Researcher: The target is a DUF4489 domain-containing protein from Bacillaceae.

Target sequence: MQTIPFLNCGKVFKVNLPKKLMNNDPPINLAAVKVNPRNIEMPCVLFNYSQILEFEIFGLNPSLSIVYRLVRKSNHTGKIKVLEKWTYKASEIFPTVVQNIKSIEPLVLNFCDCLDDRSNKSFTYIVQIEEIIVNNATFNITNQEISAIVSCGESE

Starting binder: DDDEELVRQAESIVRREVSKSSGSSAKFRVEKRKGIVALSINLSGDPYFIASAIKKLKELFRENPSAGSDHIIRINYMLQQKQIEKLEKLLKQ

Modelled complex:
């Protein structure tokens, strides 16, 4: 018998990230974690995703913009709900002569998902990238982790 | 050290903006390489805070035009969808 709260650890997908991804391109799956709320009434799930973003600057006025989204996919019906989107931006704010300088930036996405449905079925959280715009730079995503902690909004 | 004075001024500007806005924070990282001083600033907070910080940092470097040859100031932030739209509007003013 598993008590609450309990932790689920997910999987990271090996993907090749393009330098450009627009809103009419399919989103890219980064990582996923499966959750079974069991018989918990009105469960609340704390979703956590972290990564390292590495990027290297090559030209004047370099910039990087990445749009992440969190979706919840029903494992029974396949229905997808978009829960949240985040935009990460990095840019230089002054004219400078470009040096090949590599940056390492940690990034964390958190979301609390409280479900209204008492008849909760198994589902999967998926972190996706839906948009990438890169100017005068390259980037890579490493050290990804994904997890979910399941608790209830009503004590048993 | 004259090379780090501009970085200290940039950090001071951002810290003042943090103090004006509840729930805001900033993290700084400074690196020196081959005569270049690089400051990375990770901003967390609402769009008004981020916009104000960016604008004041841009003014600092307009007041120090020689710094562009040996300083890099990088701004990083993460915002939810509605907040990013607000920030972009504020930055156009």

Modeller: All structures and binding outcomes here are computed predictions rather than measurements.

Researcher: What does Tyr77Ile do in the binder's third strand?

Modeller: Predicted binding is essentially unchanged, so the starting design remains the parent. Isoleucine loses tyrosine's packing against target Lys89 but keeps the backbone hydrogen bond to it, suggesting the ring is dispensable.

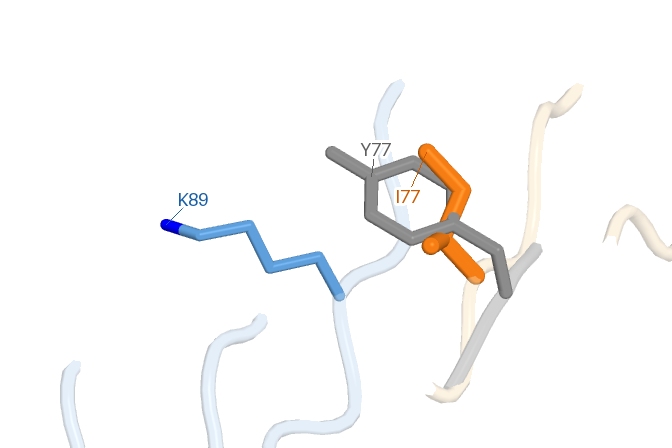
Tyr77Ile beside target Lys89, with the old side chain gray, the new one orange and target residues blue. Each close-up shows one of several predicted models, with close polar atoms joined by dashes; some don't hold up in repeat predictions, and the text doesn't count them.

Researcher: And His71Val with Ile72Thr, in the loop before that strand?

Modeller: The mutant is expected to bind about as well as the parent. Val71 loses a backbone hydrogen bond to target Thr96. Thr72 hydrogen-bonds to target Glu92, while binder Arg74 loses its salt bridge there, so gains and losses may cancel.

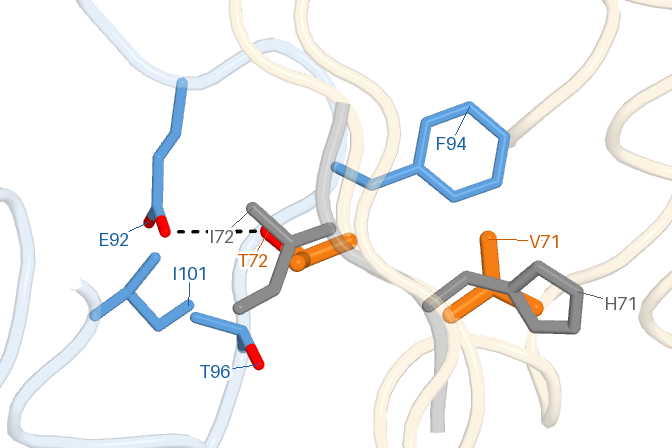
His71Val and Ile72Thr with target Glu92, Phe94, Thr96 and Ile101.

Researcher: What about Lys58Arg in the second helix, with Gln80Leu in the third strand?

Modeller: Predicted binding holds steady. Arginine rests against target Ile93 as lysine does. Leucine cannot keep glutamine's hydrogen bond to target Glu84, but lies against that residue and Trp86.

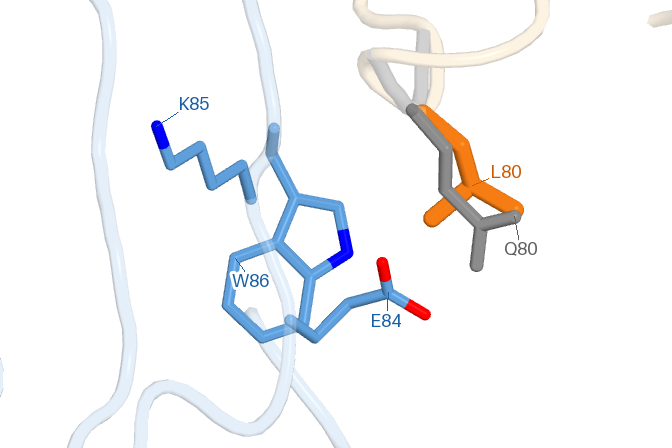
Gln80Leu with target Glu84, Lys85 and Trp86.

Researcher: How does Gly68Leu fare in the third helix?

Modeller: It makes little difference to predicted binding. Leucine settles against target Phe94 and Thr96, which glycine only grazes. Possibly offsetting this, binder Ile72 leaves target Ile101, and binder Arg74 loses its salt bridge.

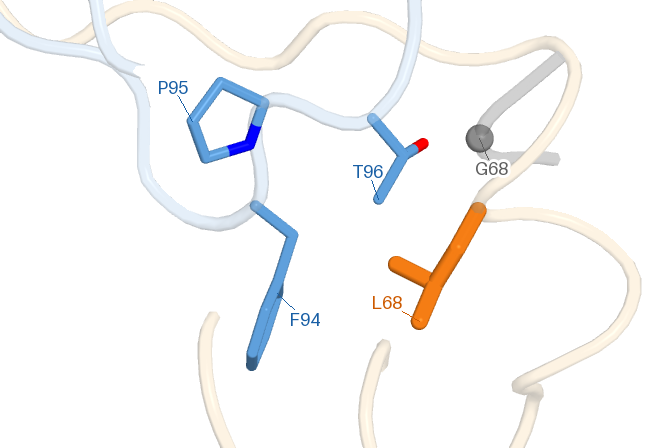
Gly68Leu with target Phe94, Pro95 and Thr96.

Researcher: And Arg29Ser, in the first strand?

Modeller: Predicted binding is about the same. The short serine loses arginine's hydrogen bond to the backbone of target Ile104, so that bond seems to contribute little.

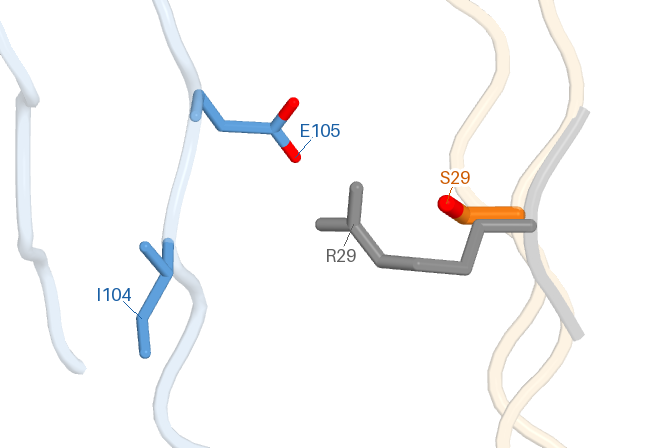
Arg29Ser with target Ile104 and Glu105.

Researcher: What happens with Leu79Gly, in the third strand?

Modeller: This mutant is expected to be a weaker binder. The backbone bond to target Thr87 survives, but neighbouring binder Met78 loses contact with target Tyr68. Glycine's flexibility may loosen the strand.

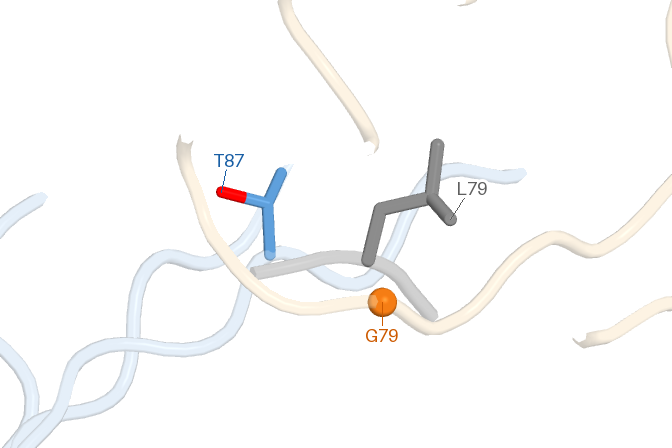
Leu79Gly with target Thr87.

Researcher: And Leu79Ile, combined with Lys58Glu?

Modeller: Predicted binding stays level with the parent. Isoleucine, which suits strands, preserves the backbone bond to target Thr87, and Glu58 still meets target Ile93 despite the reversed charge. Binder Glu88 loses its salt bridge to target Lys89, with no evident net cost.

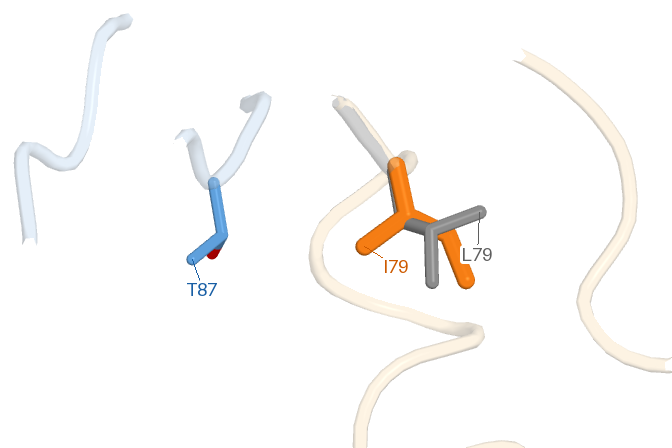
Leu79Ile with target Thr87.

Researcher: What does Tyr77Gln do?

Modeller: The modelled interface deteriorates sharply. Like isoleucine, glutamine keeps the backbone bond to target Lys89 and loses the packing, so those contacts don't explain the difference. Position 77 may need a hydrophobic side chain that stabilizes the strand.

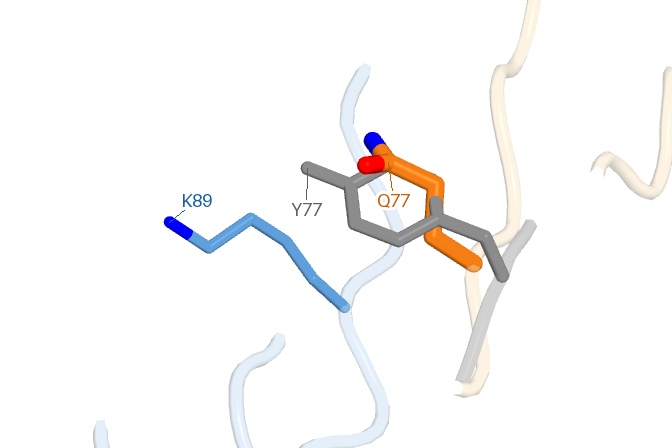
Tyr77Gln with target Lys89.

Researcher: How about Ile84Phe, in the fourth helix?

Modeller: Predicted binding is effectively unchanged. Both side chains lean on target Thr87, and the larger ring apparently adds little.

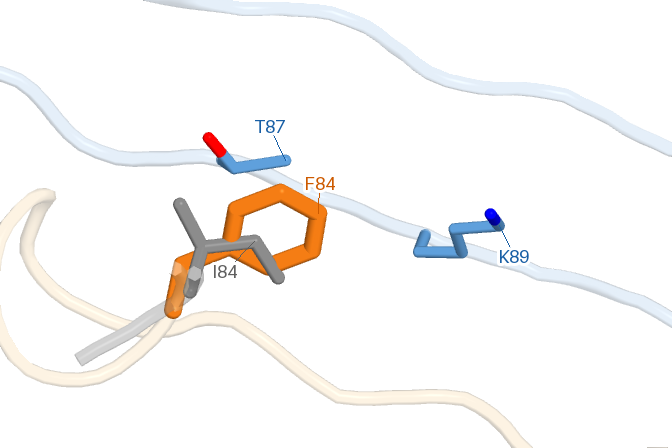
Ile84Phe with target Thr87 and Lys89.

Researcher: And Ser40Arg in the second strand, together with Tyr77Asp?

Modeller: Predicted binding is greatly reduced. In the parent, Ser40 hydrogen-bonds to target Glu105 and Tyr77 lies against target Lys89, but the mutant cannot be placed reliably, so its contacts are unknown. Harm from aspartate would fit a hydrophobic preference at 77, though either edit could be responsible.

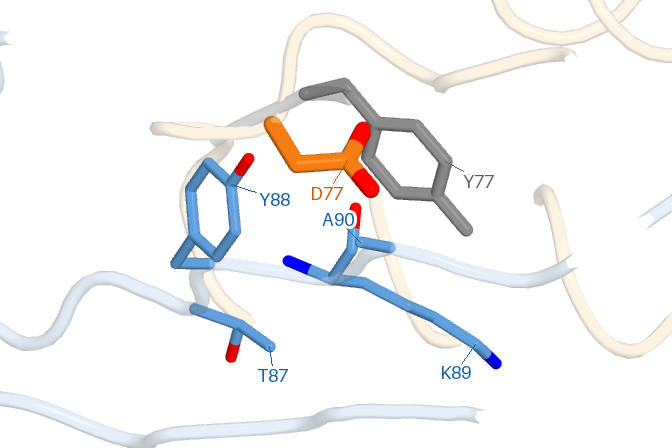
Tyr77Asp with target Thr87, Tyr88, Lys89 and Ala90.

Researcher: What about Ile73Ala, just before the third strand?

Modeller: It is predicted to diminish binding. Alanine still touches target Ile93, keeps the backbone bond to it and adds one to Phe94, so the contacts offer no clear cause. The smaller side chain may cover this hydrophobic patch less well.

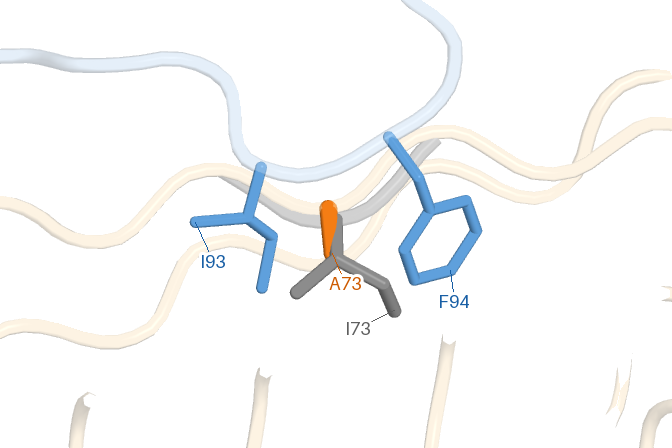
Ile73Ala with target Ile93 and Phe94.

Researcher: What does Gln80Lys do?

Modeller: The mutant is expected to be a stronger binder, and replaces the starting design as the parent. A hydrogen bond to target Glu84 becomes a salt bridge. Complementary charge probably helps, since the earlier mutant with uncharged leucine here shows no gain.

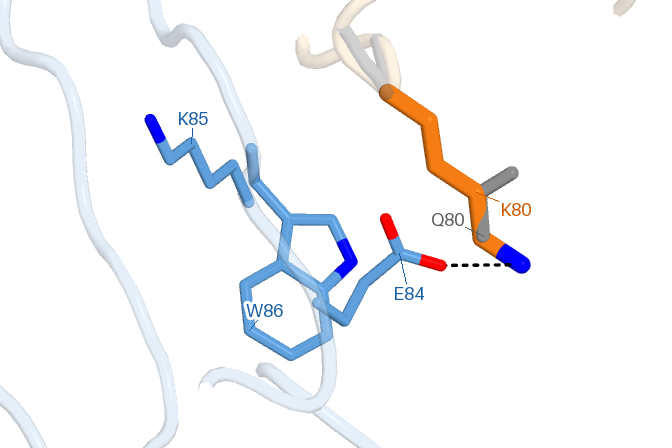
Gln80Lys with target Glu84, Lys85 and Trp86.

Researcher: On that parent, what about Arg33Lys in the first strand, with His71Val?

Modeller: Predicted binding is improved, and both edits are carried forward. Neither position makes firm target contact before or after. Elsewhere, binder Asn76 gains packing against target Ala90 and binder Gln81 a backbone bond to target Lys85, while binder Ser40 and Asn42 lose hydrogen bonds to target Glu105. The benefit may be indirect, and neither edit can be singled out.

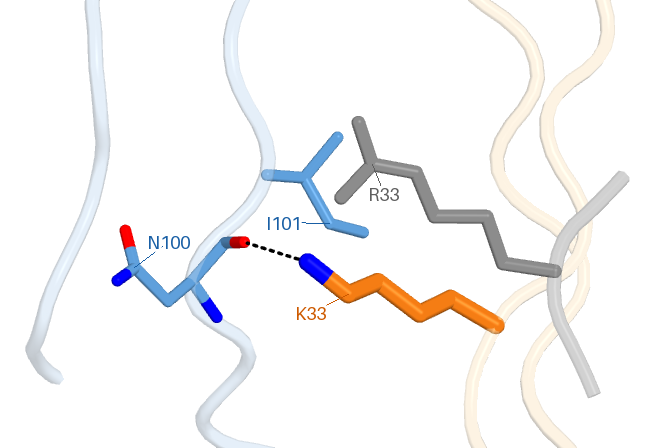
Arg33Lys with target Asn100 and Ile101.

Researcher: And Ile36Val in the second strand, with Asn76Gln in the third?

Modeller: Predicted binding hardly moves, so the parent stays. The smaller valine keeps contact with target Gln99 but not Val97. Glutamine retains asparagine's hydrogen bond to target Glu105 and adds one to Tyr88.

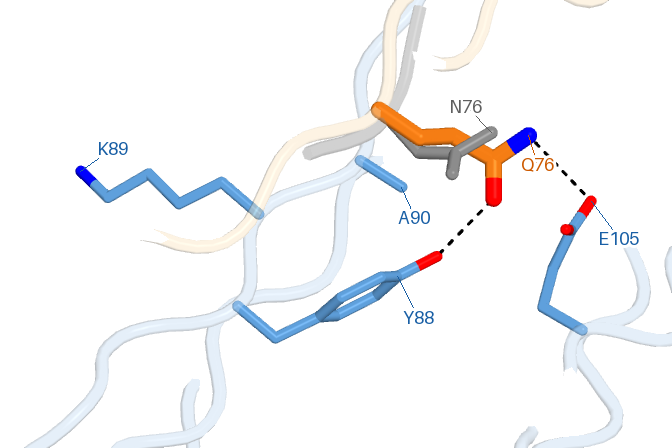
Asn76Gln with target Tyr88, Lys89, Ala90 and Glu105.

Researcher: What if Asn76Gln comes with Ile84Ala instead?

Modeller: Again, predicted binding is about unchanged. Glutamine makes the same hydrogen bonds, while alanine nearly loses touch with target Thr87. Alongside the phenylalanine result, this suggests size matters little at 84.

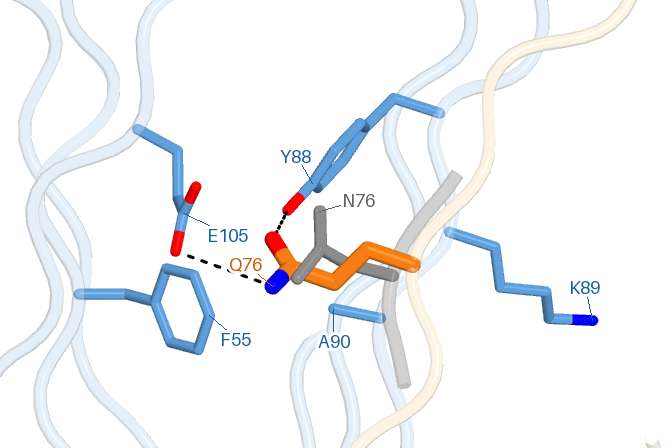
Asn76Gln with target Phe55, Tyr88, Lys89, Ala90 and Glu105.

Researcher: How do Ile72Ser and Arg74Pro fare, where the loop joins the third strand?

Modeller: The modelled interface improves greatly, and this mutant becomes the parent. Serine gives up isoleucine's packing against target Glu92 and Gln99. Proline loses arginine's salt bridge to target Glu92 and hydrogen bond to Ser103, yet stays against the hydrophobic Ile57 and Ile101.

Meanwhile, the backbone of binder Ile73 gains a hydrogen bond to target Glu92, binder Ala38 meets target Ile101, and binder Arg29 bonds to the backbone of target Lys102. Proline may stiffen the junction, and smaller side chains may let it sit closer, but the two edits' effects cannot be separated.

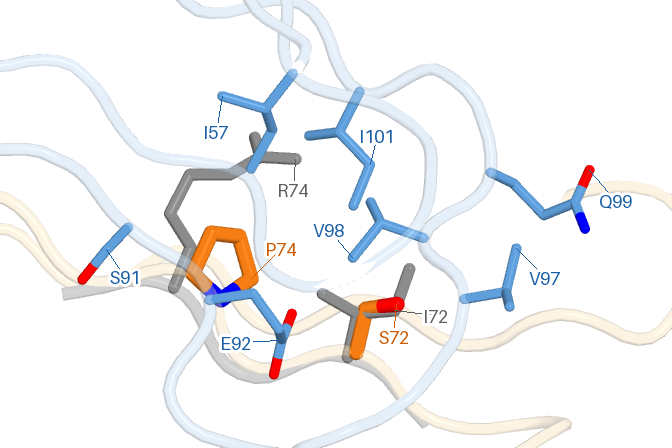
Ile72Ser and Arg74Pro with target residues including Ile57, Glu92, Gln99 and Ile101.

Researcher: What does Arg29Tyr do now?

Modeller: Predicted binding remains much the same, and the edit is not kept. Tyrosine finds no lasting contact in place of arginine's hydrogen bonds to target Lys102 and Ser103. As with serine, this position appears to contribute little.

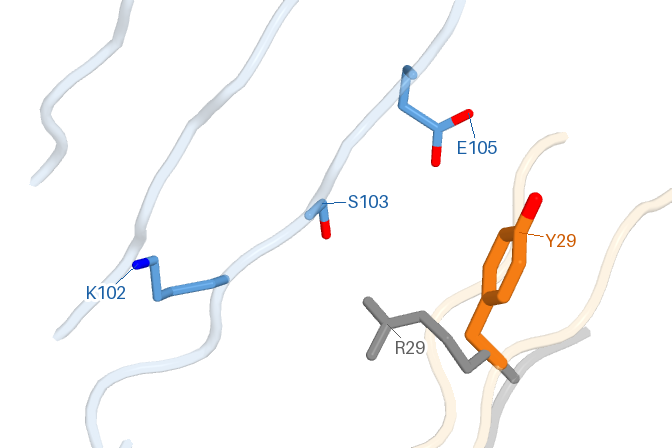
Arg29Tyr with target Lys102, Ser103 and Glu105.

Researcher: And Ile73Lys with Lys80His?

Modeller: That mutant is expected to be a much weaker binder. Lys73 still lies against target Ile93 and Phe94, but brings a charge to a hydrophobic patch. His80 stays beside target Glu84 and adds packing and a hydrogen bond with Trp86, but is mostly uncharged. Either change could hurt, as could binder Phe61 losing contact with target Pro95.

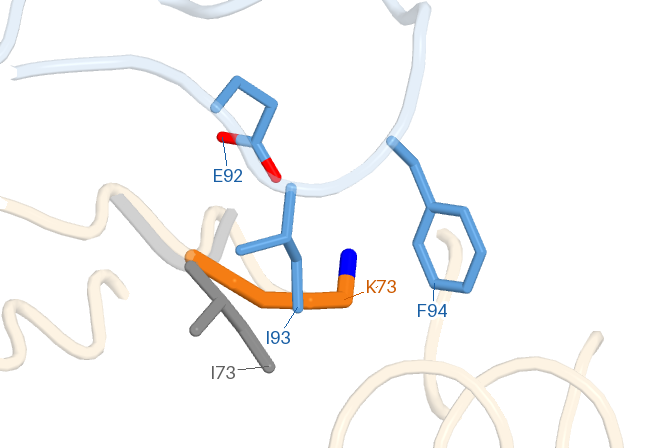
Ile73Lys with target Glu92, Ile93 and Phe94.

Researcher: Which design is best overall?

Modeller: The one carrying Arg33Lys, His71Val, Ile72Ser, Arg74Pro and Gln80Lys. Its predicted binding is greatly improved over the start, and its interface is modelled with confidence.

Final binder: DDDEELVRQAESIVRREVSKSSGSSAKFRVEKKKGIVALSINLSGDPYFIASAIKKLKELFRENPSAGSDVSIPINYMLKQKQIEKLEKLLKQ

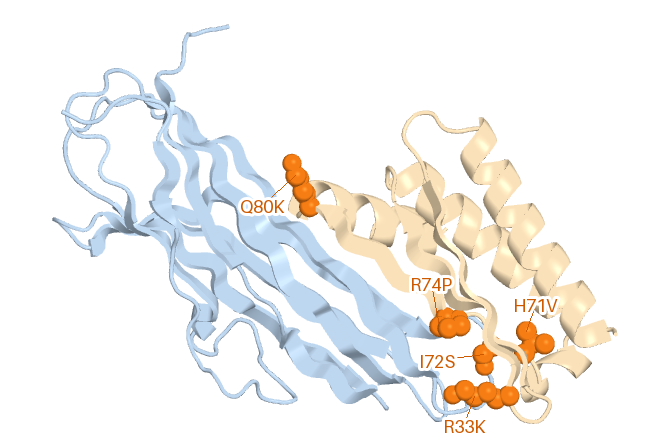
The final complex, with the target pale blue, the binder pale orange and side chains that differ from the start as orange spheres.

Researcher: What does this target want from a binder?

Modeller: The predictions favor strand pairing, with the backbones of binder Ile75, Tyr77, Leu79 and Gln81 bonded to target Ser91, Lys89, Thr87 and Lys85 respectively. Along that strand, binder Met78 nestles against target Trp86, Tyr88, Leu107 and Leu109, and an amide side chain at 76 hydrogen-bonds to target Tyr88 and Glu105. Hydrophobic binder residues Leu57, Phe61, Val71, Ile73 and Ile75 cover the target's Ile93 and Phe94 patch.

They also favor serine at 72 together with proline at 74, and lysine at 80 beside target Glu84, although its salt bridge does not persist in the final model. Binder positions 29, 58 and 84 appear tolerant. To preserve predicted binding, keep tyrosine or isoleucine at 77, leucine or isoleucine at 79, and isoleucine at 73. Avoid glutamine at 77, glycine at 79 and alanine at 73, and be wary of charges at 73 or 77, though that evidence comes only from paired edits.